Designing a minibinder for a Eubacteriales eL8/eL30/eS12/Gadd45 domain protein

The target is a protein from Eubacteriales containing a ribosomal protein eL8/eL30/eS12/Gadd45 domain. Its site spans helices and neighbouring loops, mixing hydrophobic side chains with charged, mostly basic ones.

Target sequence: MTKWRRNCWLMNDRLLSLLGLARRAGRLSLGNDPVLSSMEEGKVKLVLVCPDLSQRTLKGIESRAEAFGVPLVTIEQTMDQVSMSLGKRCGVLALNDEGFARKALTLTKTNGEDLII

The starting 66-residue binder, which is the first lead: SEEEEVREVLNDTIDFINAYAERLARALRSGGGSDEEIRELIIAILIMIDFAIDIIREYRRRQRNQ

The two are predicted to dock like this:
């Protein structure tokens, strides 16, 4: 698989593209345990969870995000879409940079509000 | 549209490059940035530039195939 073929799918989804860039730049934690570790280190600016995340895992990460004062958002993309875009199947992600976190929040709010309105 | 979404992703990437370049310039002027922080900012900017190049190449490829 060539490098450009792996990047083709990023251009169809602004949020997944942002997450891909954040990962390449070392500003994204992937998976429940790495996200919890990053929160304990004070690195996390935003937690993102997939809508198909198990309720057990969701309750755990919500409790820890609240305890550390870290905002959490549920994204529209499923764990399978994350897997295809980022190359790792997970339902919990964290952005460790304020700029990426603010942009991600804008993209999630815009998508939801566009669908409602 | 697909074309508009690609342009928006590219614009977002350029905005991050600019923001990181500004962070780098501030770290260099203040003398407060560690060598490791400066290195990490430079590497991040290079990665963002490489990402933007990939976006441009794919955008042009899709235009030729339409």
């Amino acid at each position: 698989m060539t490098k450009w073929r792996r990047n083709c799918w990023l251009m169809n989804d602004r949020l997944l593209s942002l997450l891909g860039l954040a990962r390449r730049a070392g500003r994204l934690s992937l998976g429940n345990d790495p996200v919890l570790s990053s929160m304990e280190e004070g690195k996390v600016k935003l937690v993102l969870v997939c809508p198909d995340l198990s309720q057990r895992t969701l309750k755990g990460i919500e409790s820890r995000a609240e305890a550390f004062g870290v905002p959490l958002v549920t994204i529209e993309q499923t764990m399978d879409q994350v897997s295809m875009s980022l190359g790792k199947r997970c339902g919990v992600l964290a952005l460790n940079d304020e700029g990426f976190a603010r942009k991600a929040l804008t993209l999630t709010k815009t998508n939801g509000e566009d669908l409602i309105i | 549209s697909e074309e508009e979404e690609v342009r928006e992703v590219l614009n977002d990437t350029i905005d991050f490059i600019n923001a990181y370049a500004e962070r780098l310039a501030r770290a260099l002027r203040s003398g407060g940035g560690s060598d490791e922080e400066i290195r990490e900012l430079i590497i991040a900017i290079l990665i963002m530039i490489d990402f933007a190049i990939d976006i441009i190449r794919e955008y042009r490829r899709r235009q030729r195939n339409q």

All structures and binding changes here are computed predictions, not experimental observations. Residues belong to the binder unless marked as the target's.

1. Is D12P+D50G predicted to be an improvement or a regression in binding over the current lead? A large regression. D12 in helix 1 forms salt bridges with target R14 and K103, and D50 in helix 2 with target R24. The variant cannot be placed reliably on the target, plausibly because it loses both charges and gains two residues that destabilize helices.

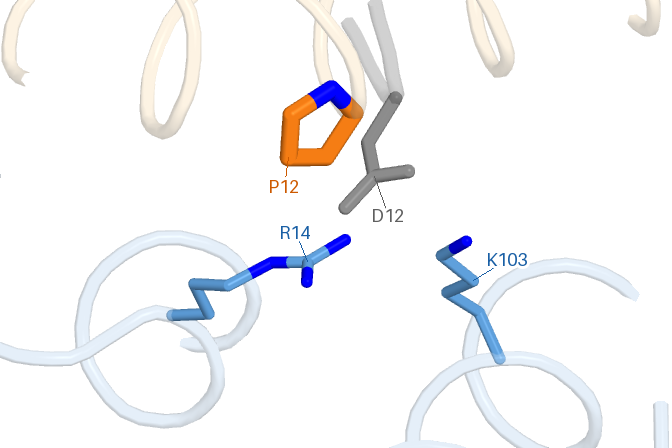
D12P near target R14 and K103, with the old side chain gray, the new one orange and target residues blue. Throughout, dashed lines are the polar contacts of just the one model drawn; the text follows the consensus of the predictions, so the two can differ.

2. If F16W+F51Q were built, would it be expected to bind better than the current lead? Probably not; it would fall far short. F16 in helix 1 rests against target L18, G99, F100 and K103, and F51 in helix 2 against target L10, S17, L21 and R24. No dependable complex emerges. Tryptophan may be too bulky, or glutamine too polar.

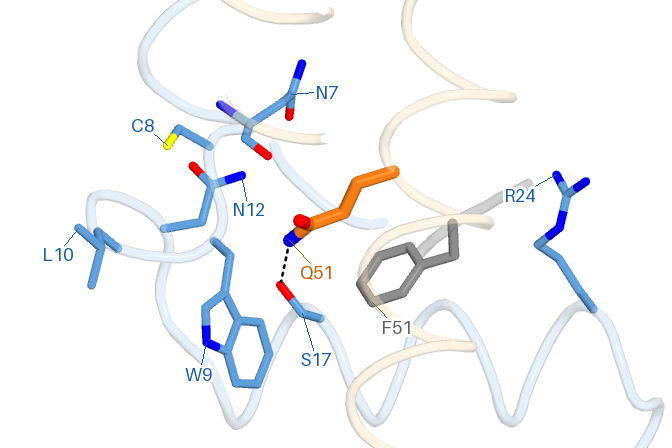
F51Q among target L10, S17 and R24.

3. Suppose A19Y+I43R were present: would predicted binding be poorer? No, better, and this variant becomes the current lead. Neither original residue holds a steady contact. Y19 in helix 1 now meets target G99, while R43 in helix 2 lies near target R27, a like charge that does not explain a gain. D54 picks up target W4, and F51 loses target L10. Neither mutation can be credited alone.

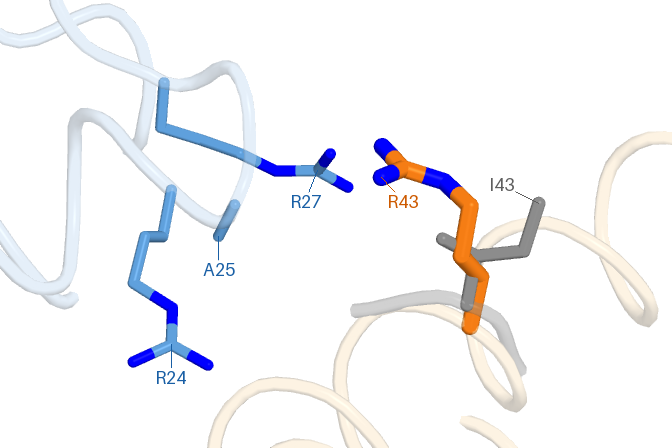
I43R beside target R24, A25 and R27.

4. Does E40P+R43A leave modelled binding increased, decreased or unchanged? Greatly decreased. Both positions lie in helix 2 near target R27, which E40 only grazes, and the variant's placement is uncertain. Proline may distort the helix, though losing arginine could also matter.

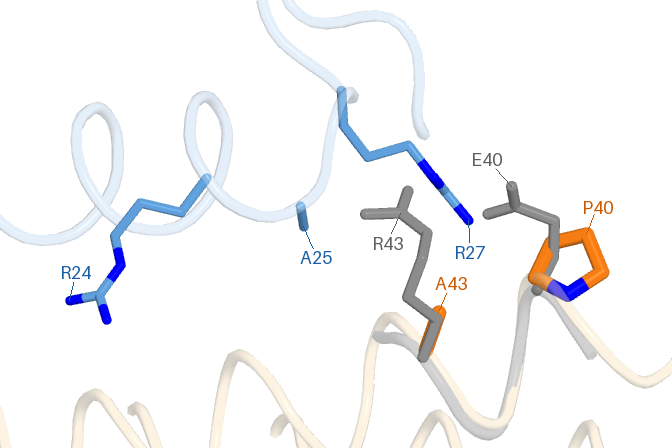
E40P+R43A beside target R24, A25 and R27.

5. Is A44L+L46I predicted to bind worse than the current lead? No, far better, and both helix 2 mutations are carried forward. L44 reaches target A25, where alanine has no lasting contact, while position 46 stays off the interface. I55 gains target M11, although R23 loses its salt bridge to target D97 and D54 leaves target W4. Leucine's added hydrophobic reach is the likelier cause, but it is not tested alone.

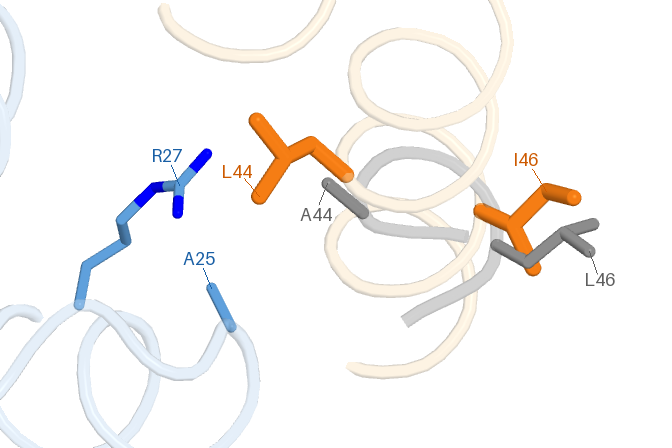
A44L+L46I with target A25 and R27.

6. In computed binding, is Y19E+R62L an improvement or a regression? Neither; it performs on par, and the current lead stays. Y19 by now only brushes target G99, whereas E19 forms a salt bridge with target R102. In helix 2, L62 gives up arginine's hydrogen bond to the target W9 backbone and its contact with target M11. Gain and loss may cancel, or both may be minor.

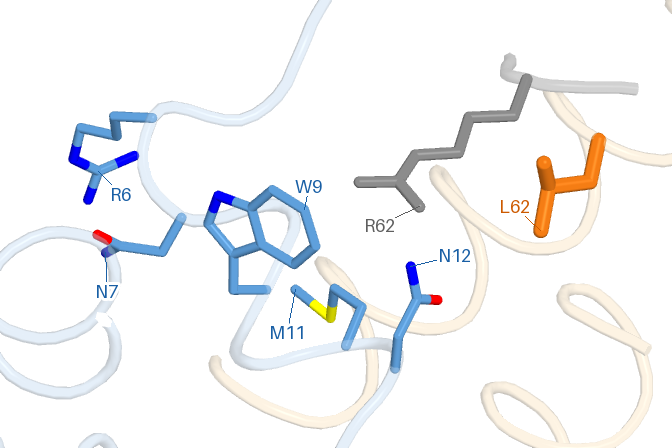
R62L near target W9, M11 and N12.

7. Assuming E5D+L44V were built, would it beat the current lead? Probably not; it is predicted to fall short. E5 in helix 1 lies against target N12, and L44 against target A25. Both shorter replacements keep only faint contact, and F51 loses target S17. Since each mutation preserves the side chain's character, lost reach is a reasonable explanation.

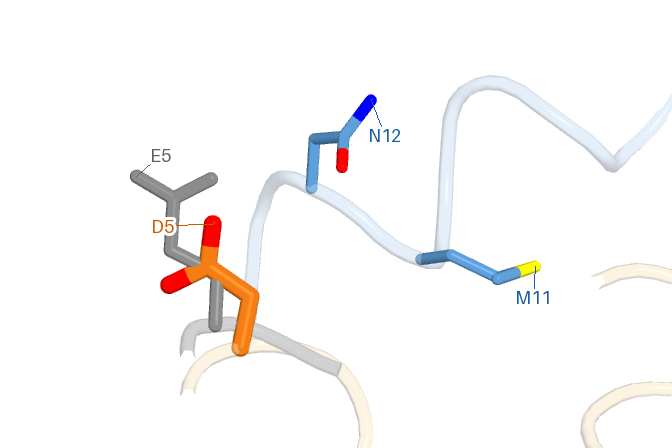
E5D beside target M11 and N12.

8. With E5M+E8A, would the design be expected to bind more poorly? No, about as well as before, so the current lead is kept. M5 extends from target N12 to D13 and R14, and A8 still touches target R14 as glutamate does. These early helix 1 charges appear dispensable.

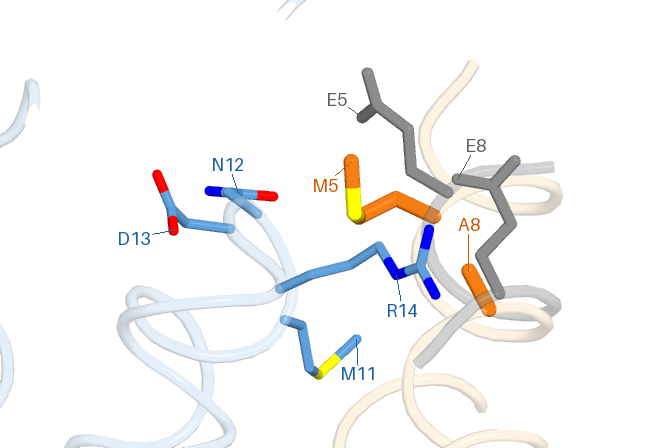
E5M+E8A along target M11, N12, D13 and R14.

9. Is predicted binding increased, decreased or unchanged by R43W+E58V? Sharply decreased. In the current lead, R43 hydrogen-bonds to the backbone of target A25, whereas W43 merely leans on that residue. In helix 2, V58 keeps glutamate's contact with target M11 and adds target W4 and C8. The lost hydrogen bond may outweigh the extra packing, and valine also suits helices poorly.

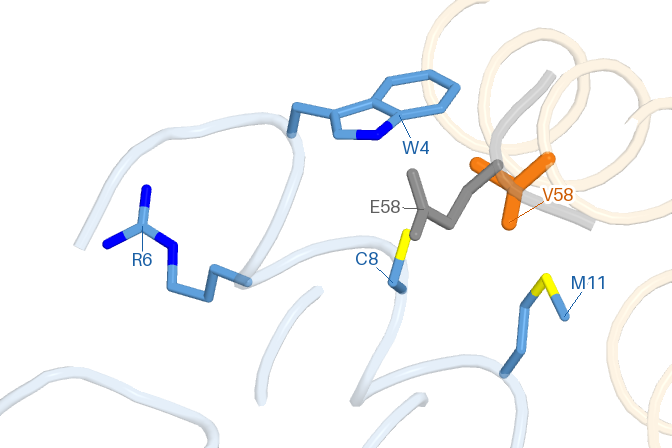
E58V near target W4, C8 and M11.

10. Is E40I+R43L modelled as a worse binder than the current lead? Yes, far worse. E40 forms a salt bridge with target R27, which I40 hardly reaches, and L43 offers nothing in place of the hydrogen bond to target A25. This edge of the site seems to favor polar partners.

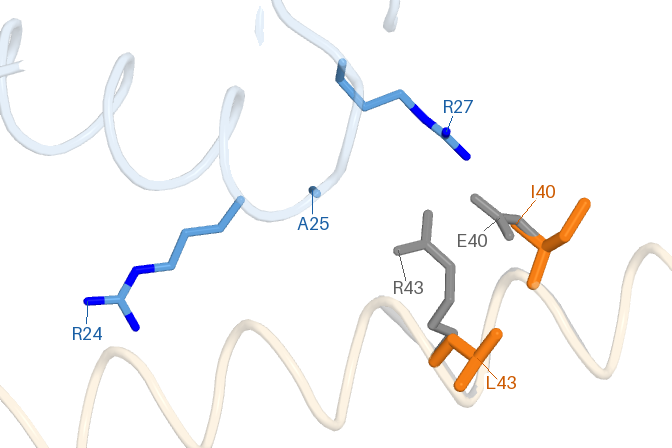
E40I+R43L beside target R24, A25 and R27.

11. Is G33A+I55V an improvement or a regression in predicted binding? Neither, and the current lead stands. Position 33 sits in a loop and engages the target in neither form. I55 in helix 2 touches target W9 and M11, while V55 keeps only M11. V6, Y59 and R62 slip off target M11, perhaps offset by a new hydrogen bond from R62 to target N12.

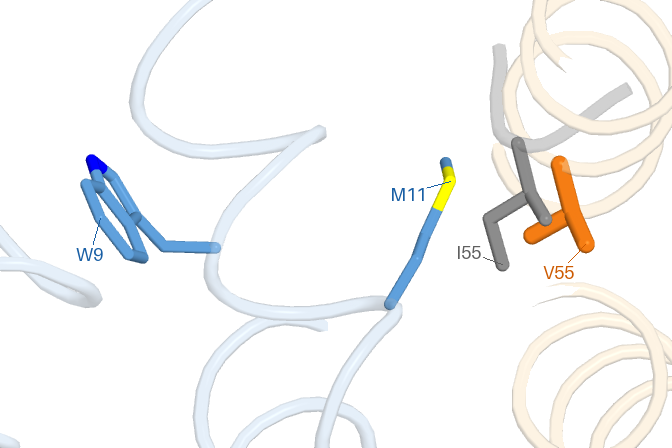
I55V beside target W9 and M11.

12. Would V6L+E58L, if built, be expected to outbind the current lead? Probably not; it would bind less well. Position 6 in helix 1 and position 58 contact target M11 both before and after, but I55 and Y59 lose their hold on it. The leucines may displace their neighbours around this methionine.

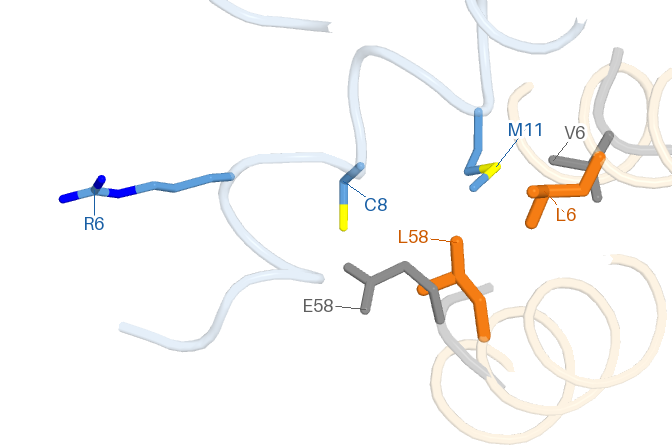
V6L+E58L around target R6, C8 and M11.

13. Suppose the binder carried I47Q+F51V: would its modelled binding be poorer? Yes, much poorer. In the middle of helix 2, I47 covers target R24 and A25, and F51 covers target S17, L21 and R24. The variant yields no trustworthy bound arrangement. A polar residue and a smaller one probably leave this patch poorly filled.

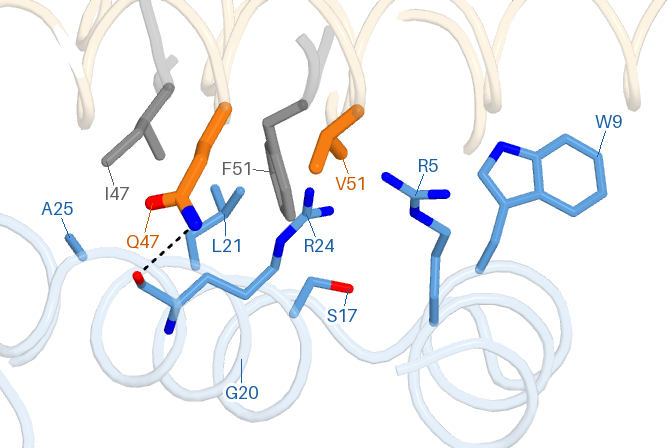
I47Q+F51V facing target S17, L21, R24 and A25.

14. Does D12G+D50H increase computed binding, decrease it or leave it unchanged? It decreases it greatly. G12 loses the salt bridges to target R14 and K103, and H50 makes no stable contact. Because D50 only skims target R24 in the current lead, position 12 is the stronger suspect, through lost charge or a looser helix.

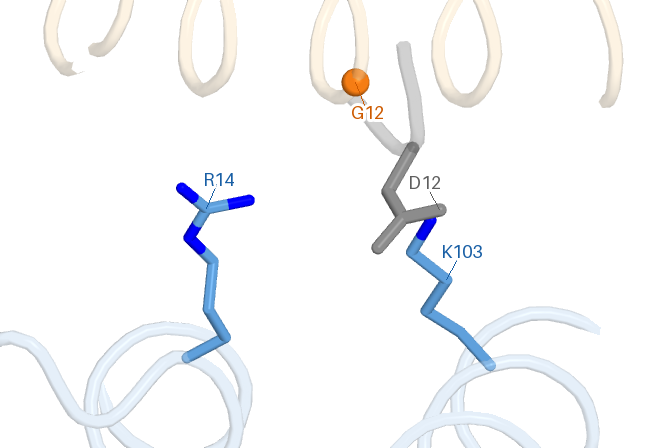
D12G near target R14 and K103.

15. Is V9E+L44E expected to bind worse than the current lead? Yes, far worse. V9 in helix 1 nestles against target R14 and S17, and L44 against target A25. With glutamates there, the binder finds no convincing position. Burying charge at these packing sites is probably costly, even on a basic surface.

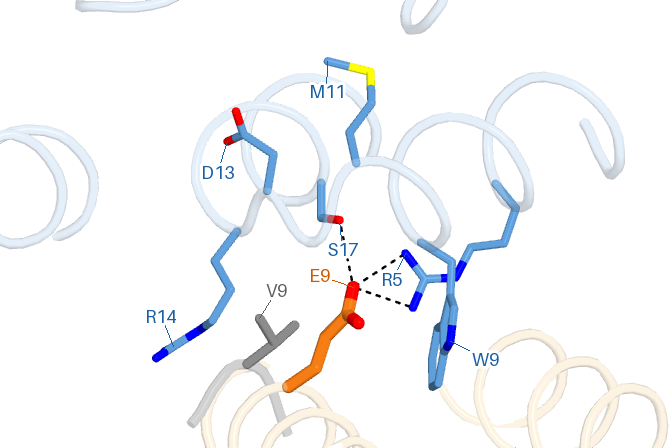
V9E near target D13, R14 and S17.

16. For predicted binding, is D12W+M48F an improvement or a regression? A large regression. W12 lies against target S17, L18 and K103 but cannot form aspartate's salt bridges. F48 in helix 2 meets target L21 and F100, as methionine does. Packing seems a poor substitute for charge pairing at position 12, although the rigid F48 ring may also fit badly.

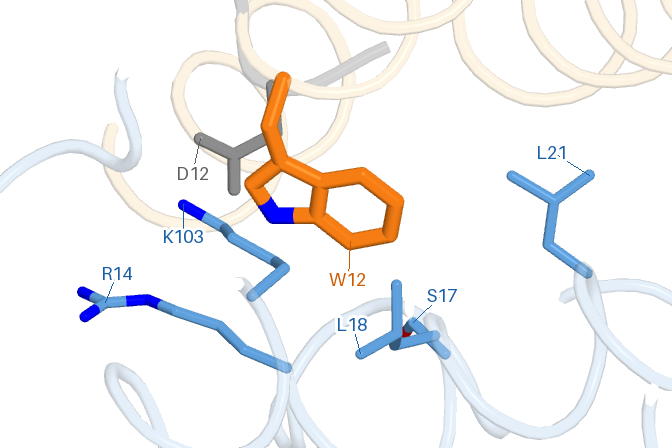
D12W among target R14, S17, L18 and K103.

17. If E5S+Y59Q were built, would it beat the current lead? Probably not; they are predicted to be even, and the mutations are not kept. S5 retains the contact with target N12. In helix 2, Q59 loses tyrosine's contact with target M11, and R62 loses its own, suggesting that these outer contacts contribute little.

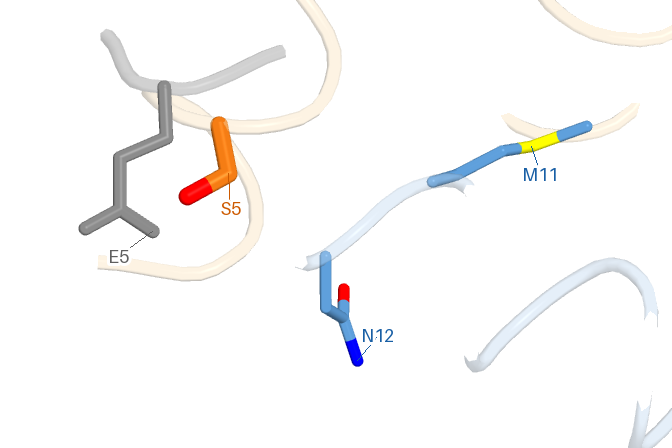
E5S beside target M11 and N12.

The best design overall comes from trial 5. It carries A19Y+I43R+A44L+L46I and is predicted to bind far better than the start.

Its sequence: SEEEEVREVLNDTIDFINYYAERLARALRSGGGSDEEIRELIRLIIIMIDFAIDIIREYRRRQRNQ

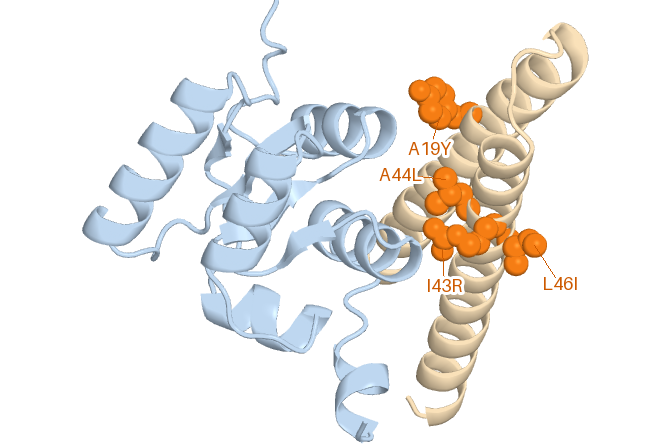
The final complex, with the target pale blue, the binder pale orange and side chains that differ from the start as orange spheres.

The predictions favor a hydrophobic centre with polar partners around it, though the paired mutations leave each residue's share an inference. On helix 1, that means a small nonpolar V9 against target R14 and S17, and an aromatic F16 against target L18 and F100. On helix 2, it means leucine's reach at position 44, with I47, M48 and F51 covering target L21, R24 and A25.

Among polar residues, the predictions favor an acidic D12 between target R14 and K103, E40 opposite target R27, and R43 bonded to the target A25 backbone. Positions 5, 8, 19, 33, 55, 59 and 62 tolerate at least some change. The changes to avoid are proline or glycine in the interface helices, polar or smaller residues in the centre, and hydrophobic replacements at positions 12, 40, 43 and possibly 58.